Biochemist: The target is a RING-type domain-containing protein from Bacteroidota, possibly just one domain of it.

Target sequence: MSQKFVECGQHGKQEMALICTHLAHSVSGDTPLGFHEHDEGDMGRPDAWCDQCNMVLDKAETEDELDEWFTSCDHKIVCVNCWDEVKIQNINTSDE

Starting binder: SRRSKMKMLYEKTKNKYKDLINEIIAALDNGEVNFGDLVKNLSSAQRILIIIVLADLLLEKNGYDEFEVDSDGNWLYAKKKPQ

Structure prediction before any mutation:
Amino acid sequence: MSQKFVECGQHGKQEMALICTHLAHSVSGDTPLGFHEHDEGDMGRPDAWCDQCNMVLDKAETEDELDEWFTSCDHKIVCVNCWDEVKIQNINTSDE
Amino acid sequence: SRRSKMKMLYEKTKNKYKDLINEIIAALDNGEVNFGDLVKNLSSAQRILIIIVLADLLLEKNGYDEFEVDSDGNWLYAKKKPQ
């Protein structure tokens, strides 16, 4: 049952999701940035971030380093429809 | 693991901003909240962390049915269950 919402300018009231600022500003036709999802979550979609943000997360071990990772992601609130579009634009192909 | 790292961050946020979070929950009992005004001195990343934690607390533990935020993260609304 959906309980968390955002008012999306394109799609109206929708379930909310979070993506890193780099994904939020990505443009169709540019080089895909990669797409990584949080393993667990209860929003309309998992939180997601690009390859660059994921490399920082992989190195982070302390609370301060995790704070720095999250700060650099600078997540934006989007709707689930925008989340789906961003994923398609930024997933790597199977030939990687 | 990635899952453990995310849980650590959420728990840290709950503890660090406990008083602010409680203030926001109390304000939501009286209607919508200008969240951006209450958190104007925090970074955008800190604001998002508080939104994540707040939504879970409202829906799971404080008797709310819905949580809504505007796309800029400035206004919060929560729909309380009927008494």

Structural biologist: Every structure and effect here is a computed prediction, unconfirmed by experiment.

Biochemist: What happens to binding when the binder carries Ile48Leu?

Structural biologist: It is predicted to stay level. In the binder's third helix, either isomer rests against the target's Leu18, Phe70, His75 and Ile77, so this largely hydrophobic patch seems to accept both shapes. The starting design remains the running best.

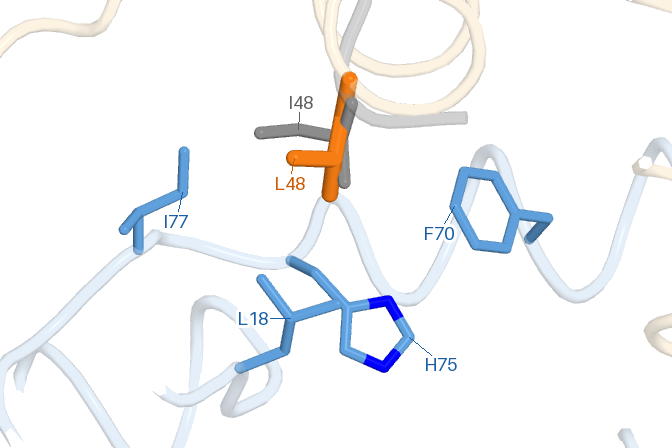
Ile48Leu beside target Leu18, Phe70, His75 and Ile77, with the old side chain gray, the new one orange and target residues blue. In every panel, a dashed line is a polar contact in that particular model; the text follows the consensus of the predictions, so the two can differ.

Biochemist: Is Arg2Lys with Lys12Tyr expected to enhance or reduce affinity?

Structural biologist: Neither is expected. Both sit in the binder's first helix. Position 2 leaves target Asn54 and Leu57 for Asp39, Trp49 and a hydrogen bond to the Glu37 backbone. Tyr12 replaces a salt bridge to target Asp67 with a hydrogen bond to Asp64. The exchanges may balance, and neither substitution is kept.

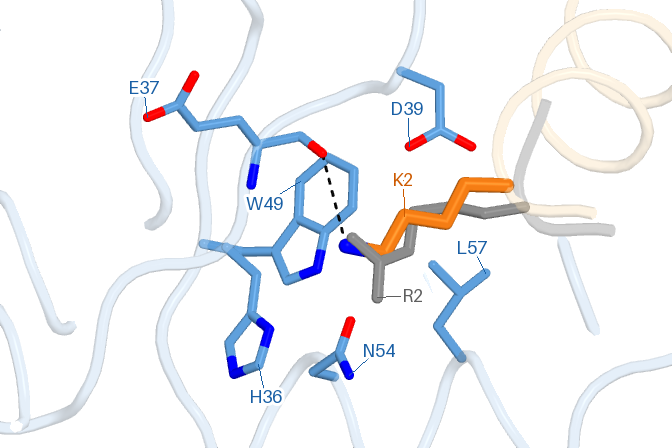
Arg2Lys with target Glu37, Asp39, Trp49, Asn54 and Leu57.

Biochemist: Would a Glu66Met, Glu68Asp mutant bind less well than the running best?

Structural biologist: Yes, far less well, by prediction. Both glutamates, on the binder's first strand, lie against target Phe5 and form salt bridges with Lys13. Methionine has no charge and aspartate has less reach, which could undo that pairing, but the mutant cannot be placed reliably on the target.

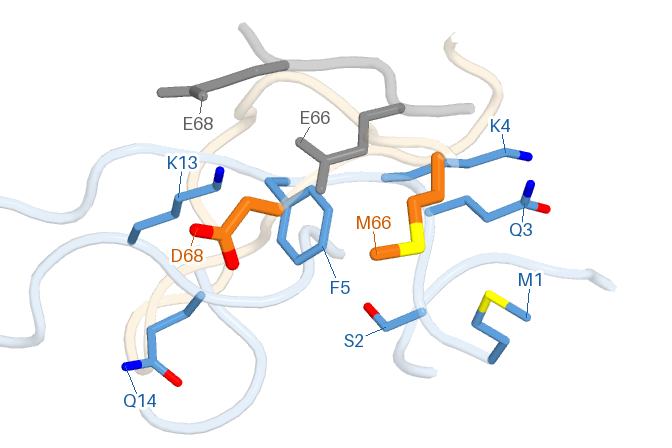
Glu66Met and Glu68Asp, overlaid on the earlier design's pose, near target Phe5 and Lys13.

Biochemist: How does binding respond to Gly73Tyr?

Structural biologist: The model says it improves. The glycine, in a binder loop, only grazes target Ile77. Tyrosine packs against that residue and hydrogen-bonds to its backbone, probably helping by covering hydrophobic surface while satisfying a polar group. This mutant becomes the running best.

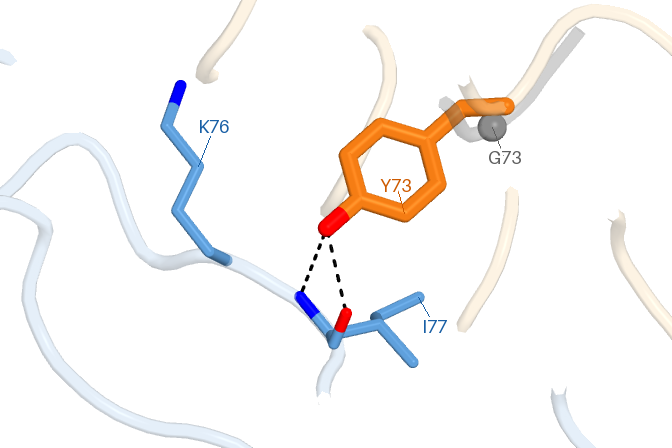
Gly73Tyr beside target Lys76 and Ile77.

Biochemist: With Tyr73 in place, should Asp65Asn raise or lower affinity?

Structural biologist: Neither, as modelled. Aspartate and asparagine at this first-strand position both just brush target Gln3, so the charge seems to matter little. Asp65 stays.

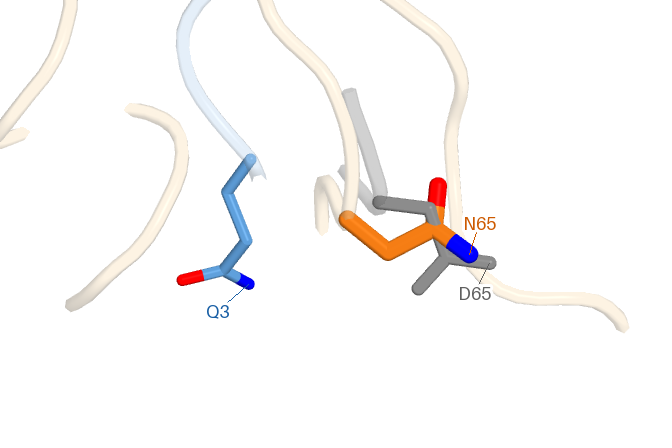
Asp65Asn near target Gln3.

Biochemist: Would Ile52Phe with Asp56Tyr bind less well than the running best?

Structural biologist: Yes, a large loss is predicted. In the binder's third helix, Ile52 nestles against target Leu18 and Met43, while phenylalanine keeps Leu18 but turns to Met16 and Ile77. Asp56 forms a salt bridge with target Lys4, despite the like charge of Asp42 nearby, and tyrosine finds no stable partner. The lost bridge, the added bulk or both could be responsible.

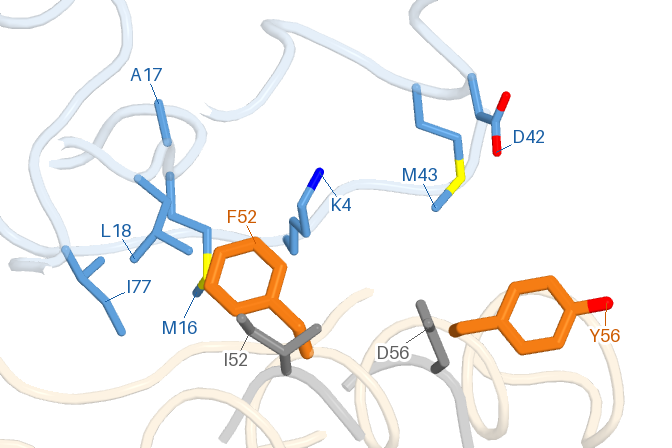
Ile52Phe and Asp56Tyr among target Lys4, Met16, Leu18, Asp42, Met43 and Ile77.

Biochemist: What does Leu59Ala do to binding?

Structural biologist: Computed binding holds steady. Leucine, further along that helix, leans on target Gln3 and Lys4. Alanine gives this up, and its backbone hydrogen-bonds to target Ser2. The large side chain looks dispensable, though the running best keeps it.

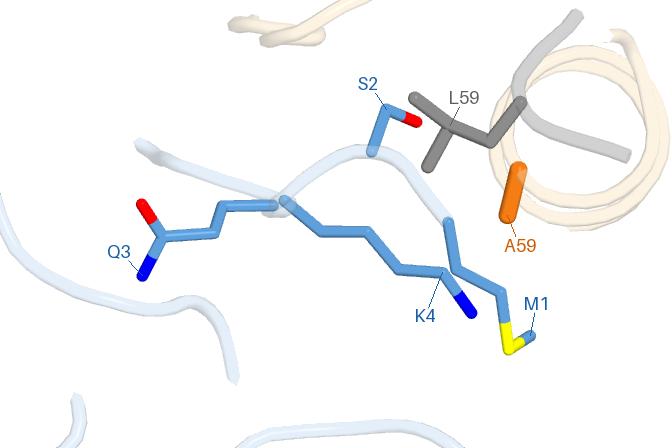
Leu59Ala near target Ser2, Gln3 and Lys4.

Biochemist: Is Leu9Ala likely to enhance or reduce affinity?

Structural biologist: It is expected to do neither. From the binder's first helix, leucine meets target Leu66, Asp67 and Phe70, whereas alanine reaches only Phe70. Elsewhere, binder Arg3 gains a salt bridge to target Asp47, which might offset the lost packing. Leu9 stays.

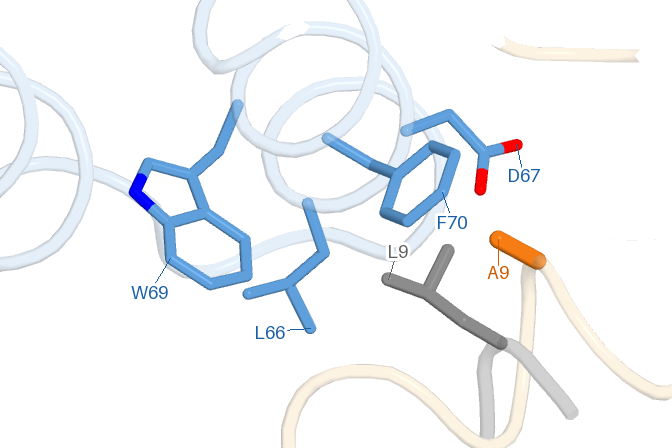
Leu9Ala facing target Leu66, Asp67, Trp69 and Phe70.

Biochemist: Would Ile48Leu with Glu68Phe fall short of the running best?

Structural biologist: Yes, predicted binding is weaker. Leu48 adds target Leu18 and Phe70 to the His75 and Ile77 that isoleucine touches in the running best. Phe68 lies against target Phe5, Glu7 and Lys13 but cannot form the salt bridge to Lys13. Since Ile48Leu alone is neutral in the starting design, I suspect the missing bridge, even though repulsion from Glu7 goes too.

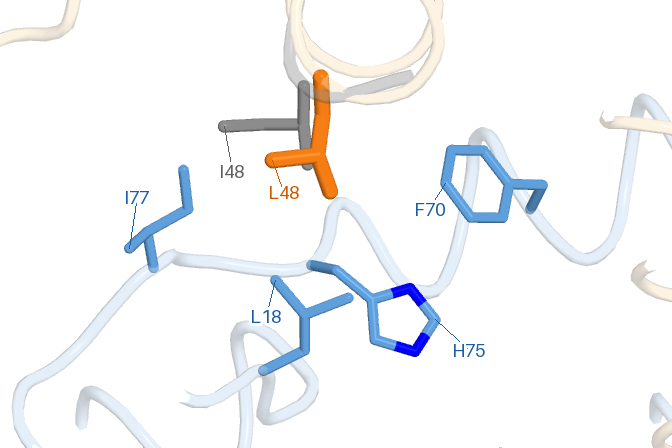
Ile48Leu against target Leu18, Phe70, His75 and Ile77.

Biochemist: What happens to binding with Phe67Met?

Structural biologist: It is predicted to stay about the same. The side chain moves from target Met16 to Lys4, but the backbone hydrogen bonds to Gln3 and Phe5 persist. That strand pairing may matter more than the aromatic ring. Phe67 stays.

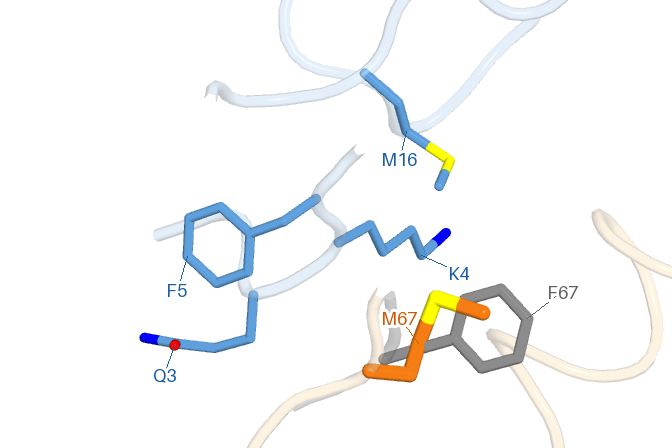
Phe67Met alongside target Gln3, Lys4, Phe5 and Met16.

Biochemist: Which way should Glu66Gln with Phe67Thr move affinity?

Structural biologist: Sharply down, in the prediction. Glutamine removes the charge that pairs with target Lys13, and threonine is much smaller and more polar than the ring lying on target Met16. Either might unsettle the strand, but the mutant's placement is too uncertain to show its contacts.

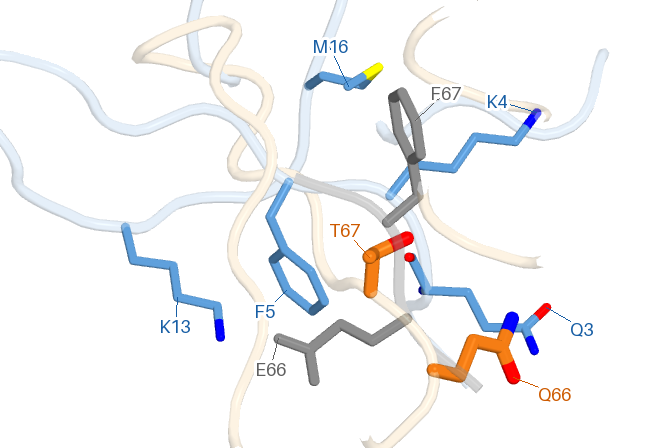
Glu66Gln and Phe67Thr, overlaid on the earlier design's pose, near target Gln3, Phe5, Lys13 and Met16.

Biochemist: Would Ser44Ile bind less well than the running best?

Structural biologist: No, about as well, as computed. The serine, in the binder's third helix, hydrogen-bonds to target Asp74, while isoleucine only skims Asp74 and His75. That bond appears expendable, but with no gain Ser44 stays.

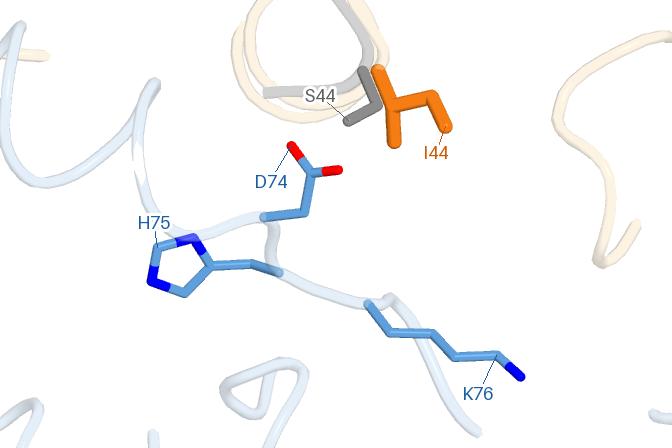
Ser44Ile near target Asp74, His75 and Lys76.

Biochemist: What becomes of binding with Ile48Thr and Glu66Leu?

Structural biologist: It is predicted to deteriorate. Thr48 lets go of target Ile77 but stays against His75 and hydrogen-bonds to its backbone. Leu66 keeps the contact with target Phe5 and loses the salt bridge to Lys13. That lost charge is a plausible cause, though this pair alone cannot settle it.

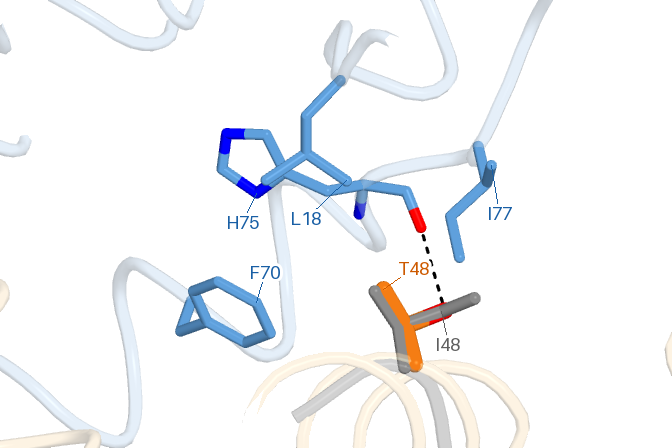
Ile48Thr with target Leu18, Phe70, His75 and Ile77.

Biochemist: Is Ser71Ile expected to help or hurt affinity?

Structural biologist: Neither is expected. This binder loop position loses its backbone hydrogen bond to target Glu7, and isoleucine makes only glancing contact with Glu7, Cys8 and Gly9. A new salt bridge from binder Arg3 to target Glu40 may compensate. Ser71 stays.

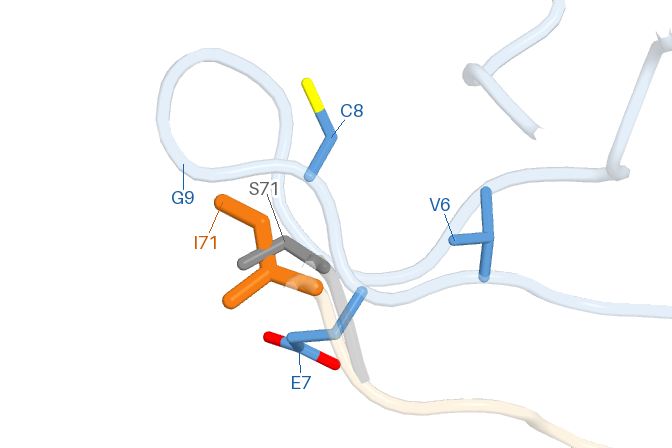
Ser71Ile beside target Glu7, Cys8 and Gly9.

Biochemist: Would Arg2His with Leu59Gln be weaker than the running best?

Structural biologist: No, they are modelled as comparable. Histidine trades arginine's hydrogen bond to target Asn54 and salt bridge to Asp58 for hydrogen bonds to His38 and Asp58. Gln59 stops packing on target Gln3 and hydrogen-bonds to Ser2 and Lys4. Both positions seem accommodating, and neither substitution is kept.

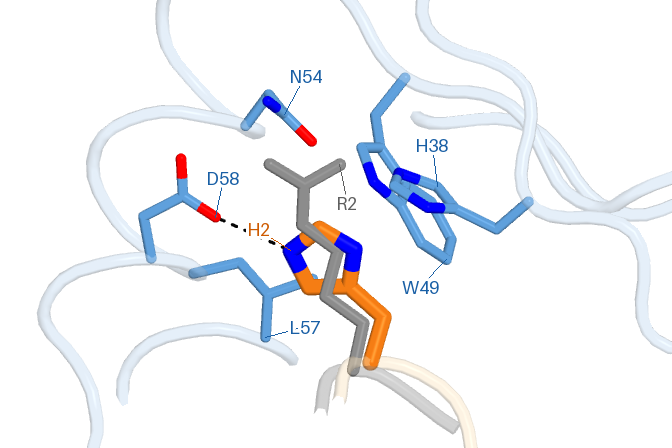
Arg2His among target His38, Asn54, Leu57 and Asp58.

Biochemist: How does binding fare with Leu9Phe?

Structural biologist: The prediction is that it worsens. Phenylalanine meets the same target residues as leucine, Leu66, Asp67 and Phe70, so those contacts don't explain it. Binder Met8 does lose touch with target Glu63. Since alanine is tolerated, the ring may be too bulky between these helices.

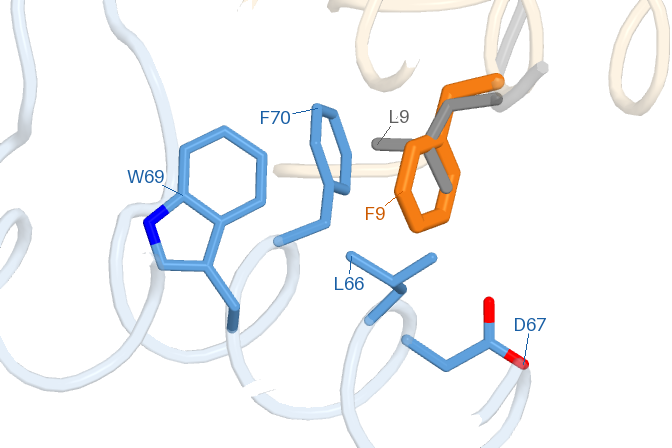
Leu9Phe facing target Leu66, Asp67, Trp69 and Phe70.

Biochemist: Is Ile48Thr with Asp65Glu expected to enhance or reduce affinity?

Structural biologist: It is expected to enhance it, and this mutant becomes the running best. Thr48 again exchanges contact with target Ile77 for a hydrogen bond to the His75 backbone, while Glu65, like aspartate, hardly reaches target Gln3. Elsewhere, binder Lys12 gains a salt bridge to target Glu63, and binder Ser44 a hydrogen bond to target Lys76. Neither substitution can take sole credit, but the result points to Glu66Leu as the liability in threonine's earlier pairing.

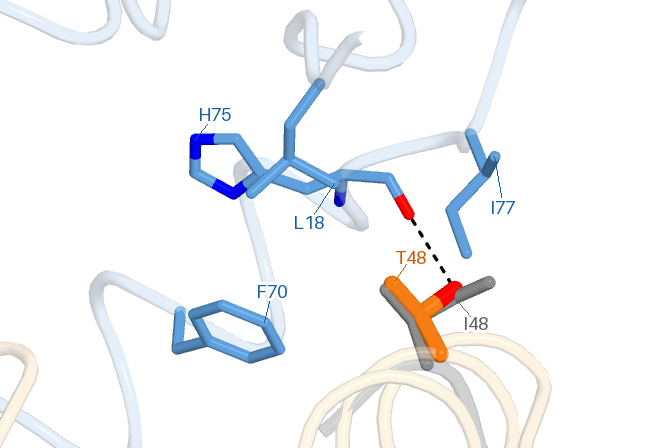
Ile48Thr near target Leu18, Phe70, His75 and Ile77.

Biochemist: Would Arg2Lys with Ile52Leu bind less well than that new running best?

Structural biologist: No, about equally well in the model. Lysine keeps arginine's contacts with target Trp49 and Leu57, adding His38 and a salt bridge to Asp58. Leu52 holds on to target Leu18 and swaps Met43 for Ile77, suggesting that a similarly sized aliphatic residue fits. Neither is carried forward.

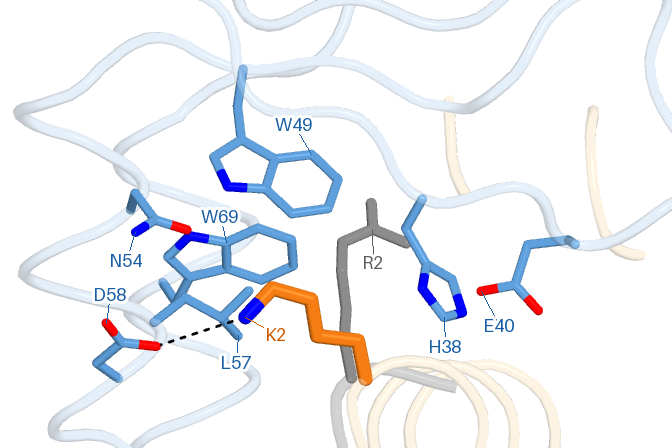
Arg2Lys with target His38, Trp49, Leu57 and Asp58.

Biochemist: What happens to binding with Arg2Lys alone?

Structural biologist: Predicted binding stays level. Lysine again rests on target Trp49 and Leu57 and adds His38, this time without the bridge to Asp58. Such shifting partners suggest a loosely constrained position, and Arg2 stays.

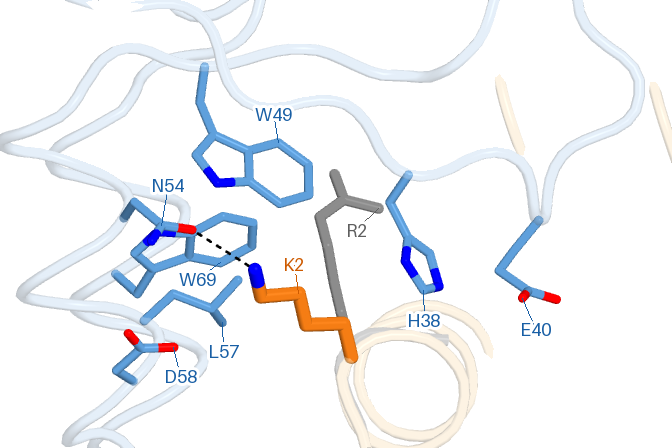
Arg2Lys beside target His38, Trp49 and Leu57.

Biochemist: Which design is best overall?

Structural biologist: The one carrying Ile48Thr, Asp65Glu and Gly73Tyr. It is predicted to bind better than the start, with a confidently modelled interface.

Its sequence is: SRRSKMKMLYEKTKNKYKDLINEIIAALDNGEVNFGDLVKNLSSAQRTLIIIVLADLLLEKNGYEEFEVDSDYNWLYAKKKPQ

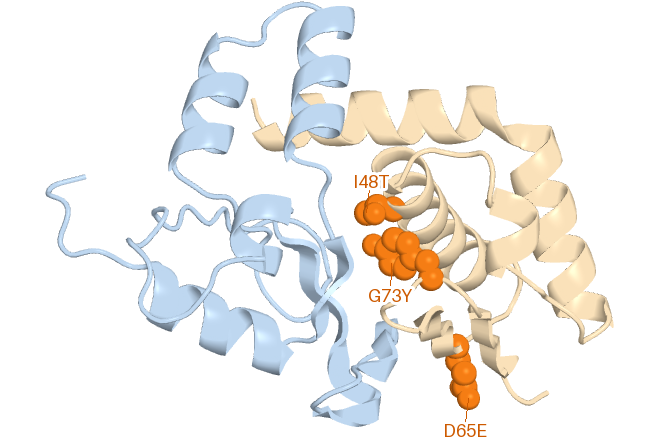
The whole final complex, with the target pale blue, the binder pale orange and side chains that differ from the start as orange spheres.

Biochemist: So what does this target want from a binder?

Structural biologist: The predictions favor a strand whose backbone, at binder positions 67 and 69, pairs with target Gln3, Phe5 and Glu7, with glutamates at 66 and 68 facing target Lys13. Every mutant altering either glutamate does worse, although each carries a second substitution. At 67, phenylalanine or methionine serves.

They also favor tyrosine at binder position 73 to cover target Ile77, the only substitution predicted to help on its own. In the third helix, they support isoleucine or leucine at 52 against target Leu18, aspartate at 56 for target Lys4, and threonine at 48 for the target's His75 backbone, at least alongside Glu65. In the first helix, binder Met6 and Leu9 cover target Trp69 and Phe70, with leucine or something smaller preferred at 9, while Lys12 pairs with target Glu63 and Asp67. Binder positions 2, 44, 59 and 71 look forgiving.

The predictions argue against an aromatic ring at 9, aromatics at 52 and 56 together, and removing or shortening the acidic side chains that reach the target's Lys13.